Designing a nanobody against a Paraburkholderia tail terminator

Target, the tail terminator or possibly one domain of it: MTTPFDDVLDAFEQAARSVPGFNGHAWVEREEKIDREEMPAALILPGEMVPVDLGGDTTAMNFIVKVLVFIGGERPSRRFYPLAADLHQELTWNVALQRLLAELPAPAMGEAEYDNHDGFTGIFQIRYALRLPVERSNISQPA

Starting binder, a nanobody of 113 residues: QVQLQESGGGLVQPGGSLRLSCAASGTGANLDNVGWYRQAPGKERELVASIIGGIYKLYAESVEGRFTISRDNVKNTLYLQMNSLKPEDTAMYYCRDYDSKSWGQGTQVTVSS

Predicted starting complex, target first:
């Protein structure tokens, strides 16, 4: 049982799991701590969802998806950018996203690095601003 | 122009508890990427706990299991619940909004017999 928004998050998870550098370590909305052994890893988080009226029978949702990338060890910035590029490529060719989205995913280039607790982990955030066309009679309400 | 104001500090005995609050205001304040830091006299400011992406919580090893970070999006307030306090937790505590790079002015926590 899924909404179009759940389908988008699942497609992001699948795309991230297809990036070799993540080695299958990608999850939607995982709250448990990500262990060093699971890094590099990706965490897919929902953001704001806002309906947009396009007229006629068609409406759309502006939907933000946030991807946290966890990188352990030395030089996390140098290792982040290749992973981000690979993720973008997987998202671009993801068949479910092509079917769901009005346009291909484009990252908003705000890759901020956050302090880590352990002196080991770099955490980077990529924000994707997406537009999801939905019919008026089938618009899901945000959770 | 995010403005942050900490409160809730004070003097407490070892083993006690305090809850710190950080009220956020101004354009763009959303508490999605936020953290608590502390600075003891003569030491560098260090990360205590953070929320990243609105959901993922991180804790310094020295406070894990004793401190809890949380937020209230309706009140636009970040919290730090501090339990089982130790003299080593004595410091000025600051909240930070990573997106605007804003800091609060700090609230003093003193743990002493």
């Amino acid at each position: 049982m899924t909404t179009p928004f759940d389908d988008v998050l699942d497609a992001f998870e699948q795309a991230a799991r297809s990036v070799p550098g993540f080695n299958g370590h990608a999850w939607v909305e995982r709250e448990e701590k990500i262990d060093r052994e699971e890094m590099p890893a990706a965490l897919i988080l929902p953001g704001e969802m806002v309906p947009v009226d396009l007229g006629g029978d068609t409406t759309a949702m502006n939907f933000i998806v946030k991807v946290l990338v966890f990188i352990g060890g030395e030089r996390p910035s140098r290792r982040f950018y290749p992973l981000a590029a690979d993720l973008h490529q997987e998202l671009t060719w993801n068949v479910a996203l092509q079917r769901l989205l009005a346009e291909l995913p484009a990252p908003a280039m705000g890759e901020a690095e956050y302090d880590n607790h352990d002196g080991f982990t770099g955490i980077f955030q990529i924000r994707y601003a997406l537009r999801l066309p939905v019919e008026r009679s089938n618009i899901s309400q945000p959770a | 122009q995010v403005q942050l104001q900490e409160s809730g500090g004070g003097l407490v005995q070892p083993g006690g508890s305090l809850r710190l609050s950080c009220a956020a205001s101004g354009t763009g304040a959303n508490l999605d990427n936020v953290g608590w830091y502390r600075q003891a006299p003569g030491k560098e400011r260090e990360l205590v706990a953070s929320i990243i992406g609105g959901i993922y919580k991180l804790y310094a090893e020295s406070v894990e299991g004793r401190f809890t970070i949380s937020r209230d999006n309706v009140k636009n307030t970040l919290y730090l619940q501090m339990n089982s306090l130790k003299p080593e937790d004595t410091a000025m505590y600051y909240c930070r909004d990573y997106d605007s790079k804003s800091w609060g002015q700090g609230t003093q926590v003193t743990v002493s017999s």

The site spans target strands carrying hydrophobic L43, L45, L68, F70 and I123 alongside polar K66, E113, D115, Q125 and R127, plus loops at E29 to I34 and H117. Residues are numbered sequentially along each chain, without an antibody numbering scheme. All structures and binding effects here are computed, not measured. Each step applies its swaps to the binder's best design so far.

1. What is the verdict on G53→E, in CDR2? Result: Strongly detrimental, by prediction. The glycine's backbone hydrogen-bonds to target K66, whereas the glutamate variant has no reliable bound position. A side chain may crowd this close approach, even with a charge that complements lysine.

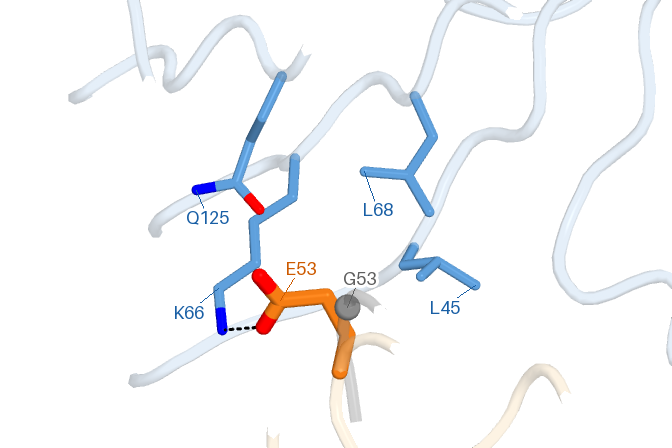
G53→E near target L45, K66, L68 and Q125, with the old side chain gray, the new one orange and target residues blue. Only one of the repeated predictions is pictured each time, with dashes for its possible hydrogen bonds; some don't hold up in repeat predictions, and the text doesn't count them.

2. Does D32→V, in CDR1, improve binding over the best design so far? Result: No, predicted binding declines sharply. The aspartate forms a salt bridge with target K66, which valine cannot do, and no convincing complex emerges. That charge pair probably helps anchor the binder.

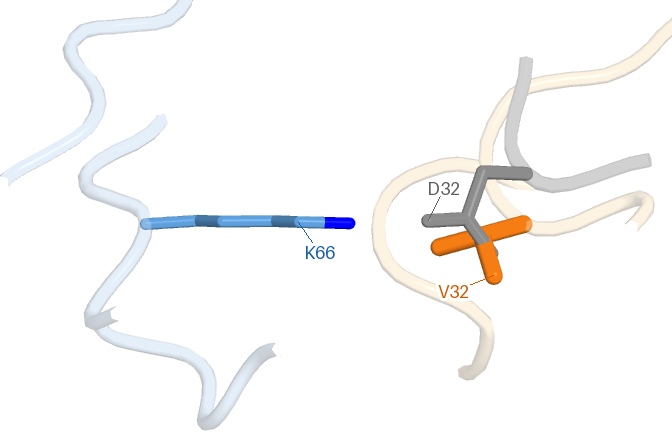
D32→V beside target K66.

3. Is binding increased, decreased or unchanged by I55→Y in CDR2 together with Y98→T in CDR3? Result: Increased, as modelled, and both swaps are kept. I55 rests against target L45 and P46; tyrosine retains L45, reaches E29 and E31, and hydrogen-bonds to the E29 backbone. Y98 lies against target Y114, while threonine only grazes E113. Binder I52 gains contact with target I123, but binder N33 loses Y114, and binder Y37 and L47 lose D115. The tyrosine's reach is a plausible benefit, though neither swap is tested alone.

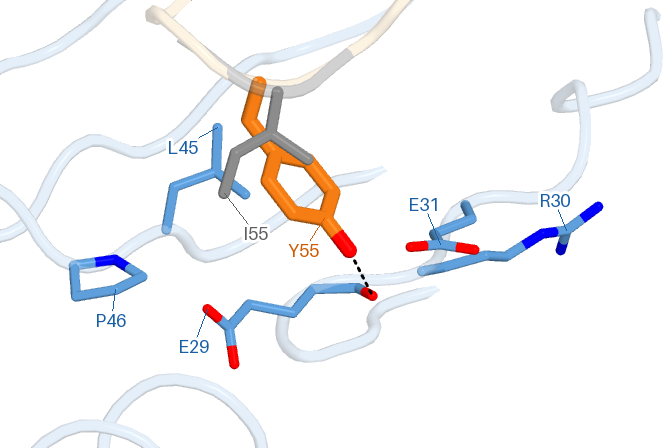
I55→Y among target E29, R30, E31, L45 and P46.

4. Is the Y56→F variant, in CDR2, an improvement? Result: No, it is a large predicted setback. The tyrosine nestles against target K33, I34, L43 and F70 and hydrogen-bonds to the I34 backbone. Phenylalanine lacks only the hydroxyl, yet yields no dependable pose, suggesting that the ring needs its polar anchor.

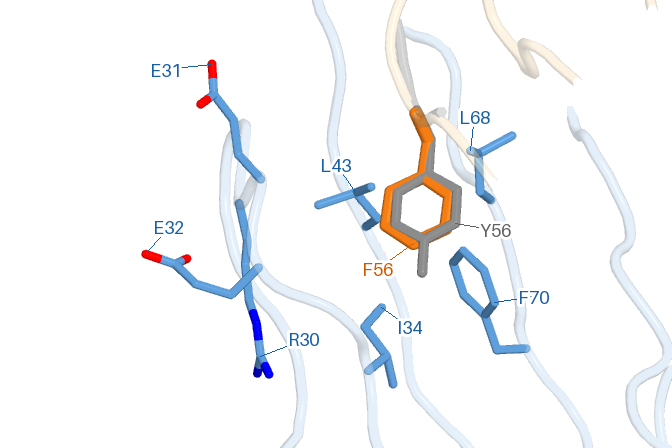
Y56→F near target I34, L43, L68 and F70.

5. What would you expect from I52→R with Y56→N, both in CDR2? Result: Expect much weaker binding. I52 normally sits against target L68 and I123, and the variant finds no settled position. Arginine brings charge to a greasy patch while asparagine gives up the Y56 ring; either could be responsible.

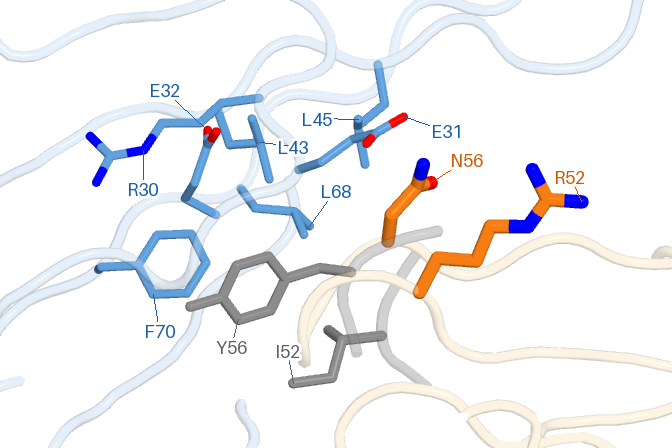
I52→R and Y56→N near target L43, L45, L68 and F70.

6. Is G53→V good or bad for binding? Result: Bad, in the prediction. Valine touches target L68 and Q125, but the backbone hydrogen bond to K66 disappears. The added hydrophobic contact apparently does not repay the loss of glycine's close fit.

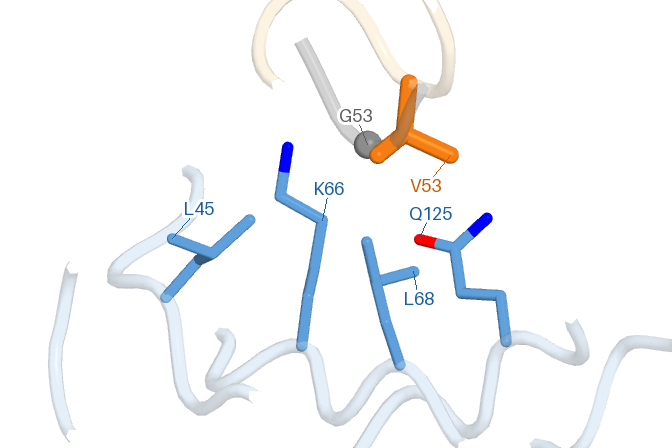
G53→V near target K66, L68 and Q125.

7. What is the verdict on Y55→D? Result: Predicted to be highly detrimental. The ring that meets target E29, E31 and L45 is gone, and the binder cannot be placed with confidence. Aspartate probably falls short of these residues and is repelled by the glutamates.

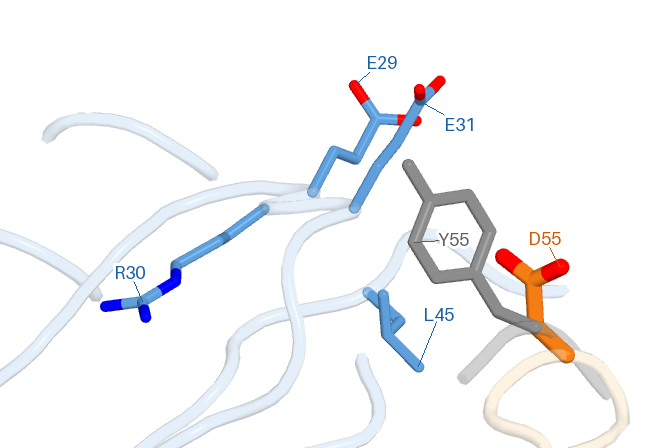
Y55→D near target E29, R30, E31 and L45.

8. Does the G53→D version bind better than the best design so far? Result: No, computed binding declines. Aspartate contacts target K66 and hydrogen-bonds to Q125, yet forms no salt bridge and forfeits the backbone bond to K66. As with valine, new contacts seem a poor trade for that bond.

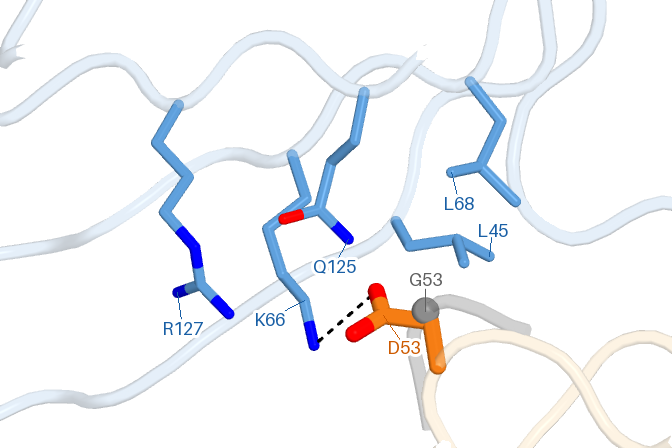
G53→D near target K66, Q125 and R127.

9. How would you classify the effect of G53→Y with Y56→W? Result: Predicted binding is greatly decreased, with no trustworthy complex. Tyrosine adds bulk where the backbone approaches target K66, and tryptophan replaces a ring anchored to target I34 with a larger one lacking the hydroxyl. Their effects cannot be separated.

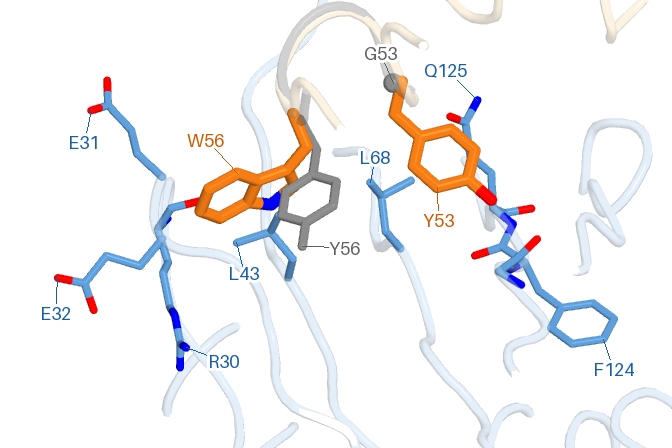
G53→Y and Y56→W laid onto the earlier design's pose, near target L43, L68, I123 and Q125.

10. Is N33→W, in CDR1, an improvement? Result: Yes, a predicted improvement, and it is carried forward. Asparagine only brushes target Q125, while tryptophan spreads over E113, I123 and Q125. Binder D32 also gains a hydrogen bond to Q125, and both D32 and binder D99 form salt bridges with target R127. The broad ring probably fills unused space and steadies its neighbors.

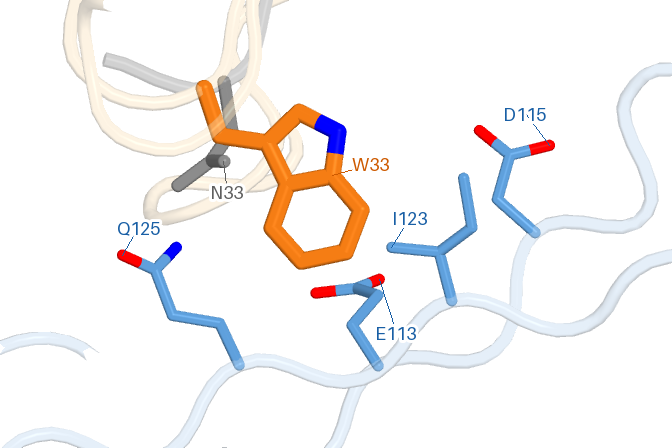
N33→W beside target E113, D115, I123 and Q125.

11. What would you expect from S50→G with I52→T, both in CDR2? Result: Expect far weaker binding. Neither serine nor glycine at 50 makes lasting target contact. Threonine, smaller and more polar than isoleucine, scarcely reaches target L68 and I123. Binder W33 picks up L68, but the bond from binder D32 to target Q125 and the bridge from binder D99 to target R127 vanish. Poorer hydrophobic packing may contribute, though the swaps arrive together.

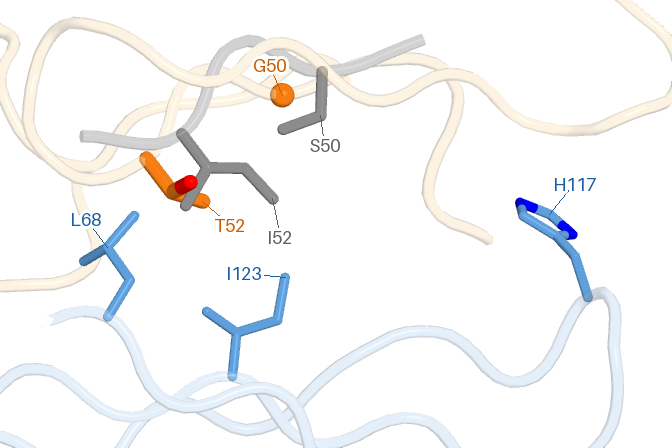
S50→G and I52→T near target L68, H117 and I123.

12. Is Y55→P good or bad for binding? Result: Very bad, as computed. Tyrosine here covers target E29, R30, E31 and L45 and bonds to the E29 backbone; proline keeps only E31. Binder L47 regains target D115, but binder D32, I52 and G53 lose their links to target Q125, I123 and K66, respectively. Like aspartate, proline lacks tyrosine's reach, and it may also distort the loop.

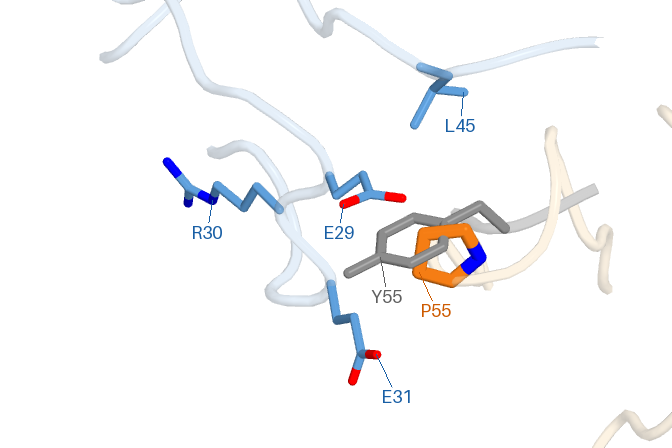
Y55→P near target E29, R30, E31 and L45.

13. What is the verdict on S50→G alone? Result: Detrimental, by prediction. Neither residue holds a steady contact with the target, so contacts do not explain the loss; serine may support the binder's own shape. The drop is smaller than in step 11, suggesting that I52→T does additional harm there.

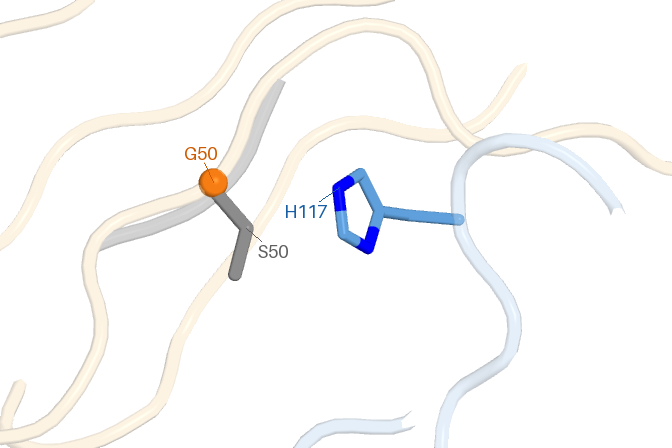
S50→G near target H117.

14. Does binding improve with G53→L in CDR2 plus K101→E in CDR3? Result: No, modelled binding falls steeply, and no credible pose remains. K101 has no persistent target contact, while G53 supplies the backbone bond to target K66. Crowding by leucine would fit the other swaps at 53, but the charge reversal may also matter.

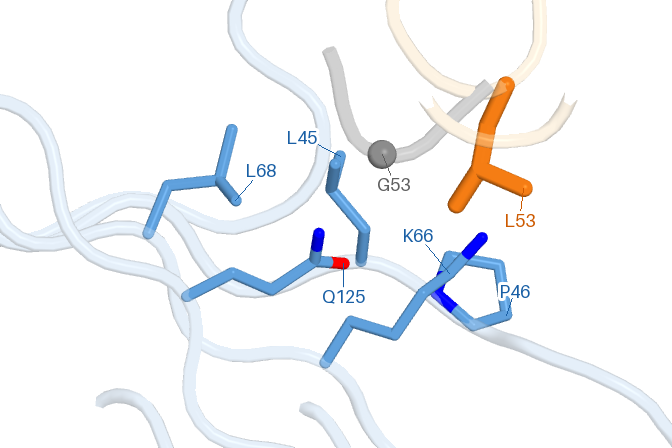
G53→L laid onto the earlier design's pose, near target L45, K66, L68 and Q125.

15. Is binding increased, decreased or unchanged by Y56→T? Result: Greatly decreased in the prediction, which leaves the binder's placement uncertain. Threonine has a hydroxyl but is probably too short to reach the target's I34 backbone or cover L43 and F70. Together with step 4, this suggests that both ring and hydroxyl matter.

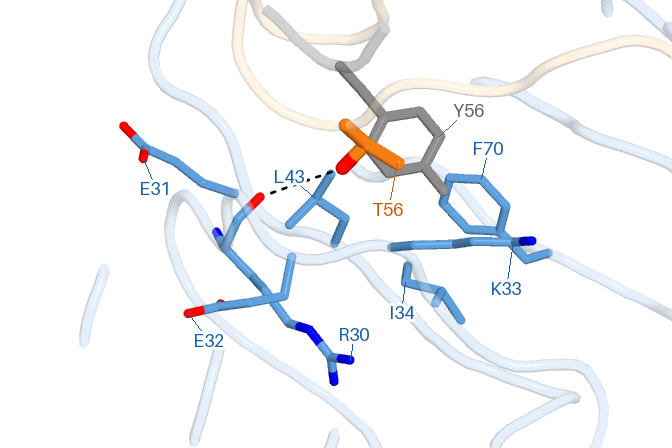
Y56→T near target K33, I34, L43 and F70.

16. Is K101→Q an improvement over the best design so far? Result: Yes, it is predicted to be better, and it is kept. Neither lysine nor glutamine engages the target steadily. Elsewhere, binder W33 gains contact with target D115 and binder R96 forms a salt bridge to it, although binder D99 comes close to the like-charged target E113. The benefit seems indirect, perhaps a resettling of CDR3.

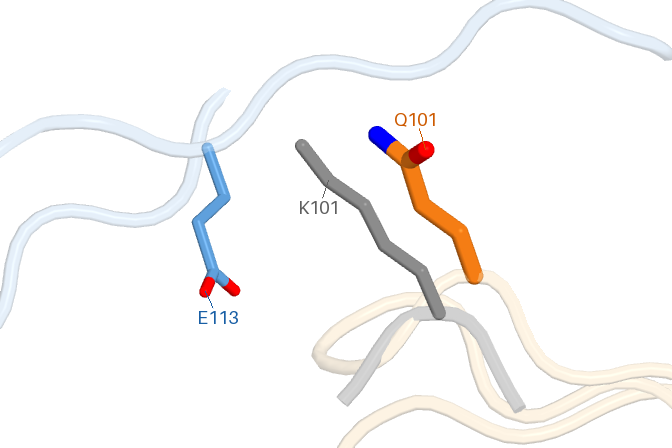
K101→Q near target E113.

The best design overall carries N33→W, I55→Y, Y98→T and K101→Q. It is predicted to bind far better than the starting nanobody, with moderate confidence in the modelled interface.

Final sequence: QVQLQESGGGLVQPGGSLRLSCAASGTGANLDWVGWYRQAPGKERELVASIIGGYYKLYAESVEGRFTISRDNVKNTLYLQMNSLKPEDTAMYYCRDTDSQSWGQGTQVTVSS

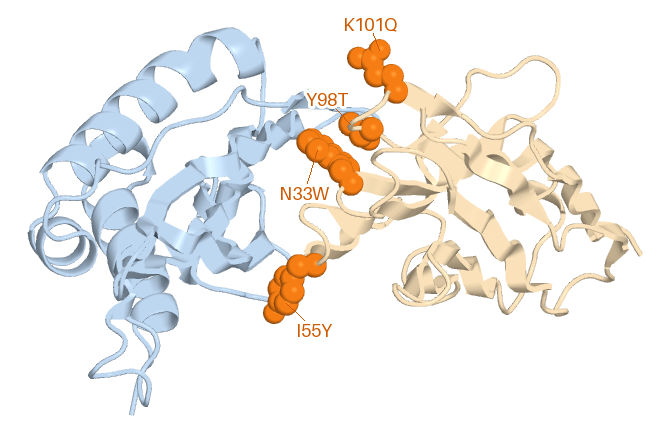
The final complex, with the target pale blue, the binder pale orange and side chains that differ from the start as orange spheres.

What does this target want from a binder? The predictions favor tyrosines at binder positions 55 and 56, each combining ring contact with a hydrogen bond to the backbone of the target's E29 to I34 loop. They favor glycine at 53, bonding to target K66, hydrophobic isoleucine at 52 against target L68 and I123, and broad tryptophan at 33 across target E113, Y114, D115, I123 and Q125.

Complementary charges complete the modelled interface: binder D32 pairs with target K66 and R127, D99 with target R127, R96 with target D115, and framework E64 with target K33. Of these, only D32 is tested directly. Away from steady contact, the predictions prefer serine to glycine at 50 and glutamine to lysine at 101. They argue against adding a side chain at 53, shrinking 55, replacing the tyrosine at 56, making 52 polar or removing the charge at 32.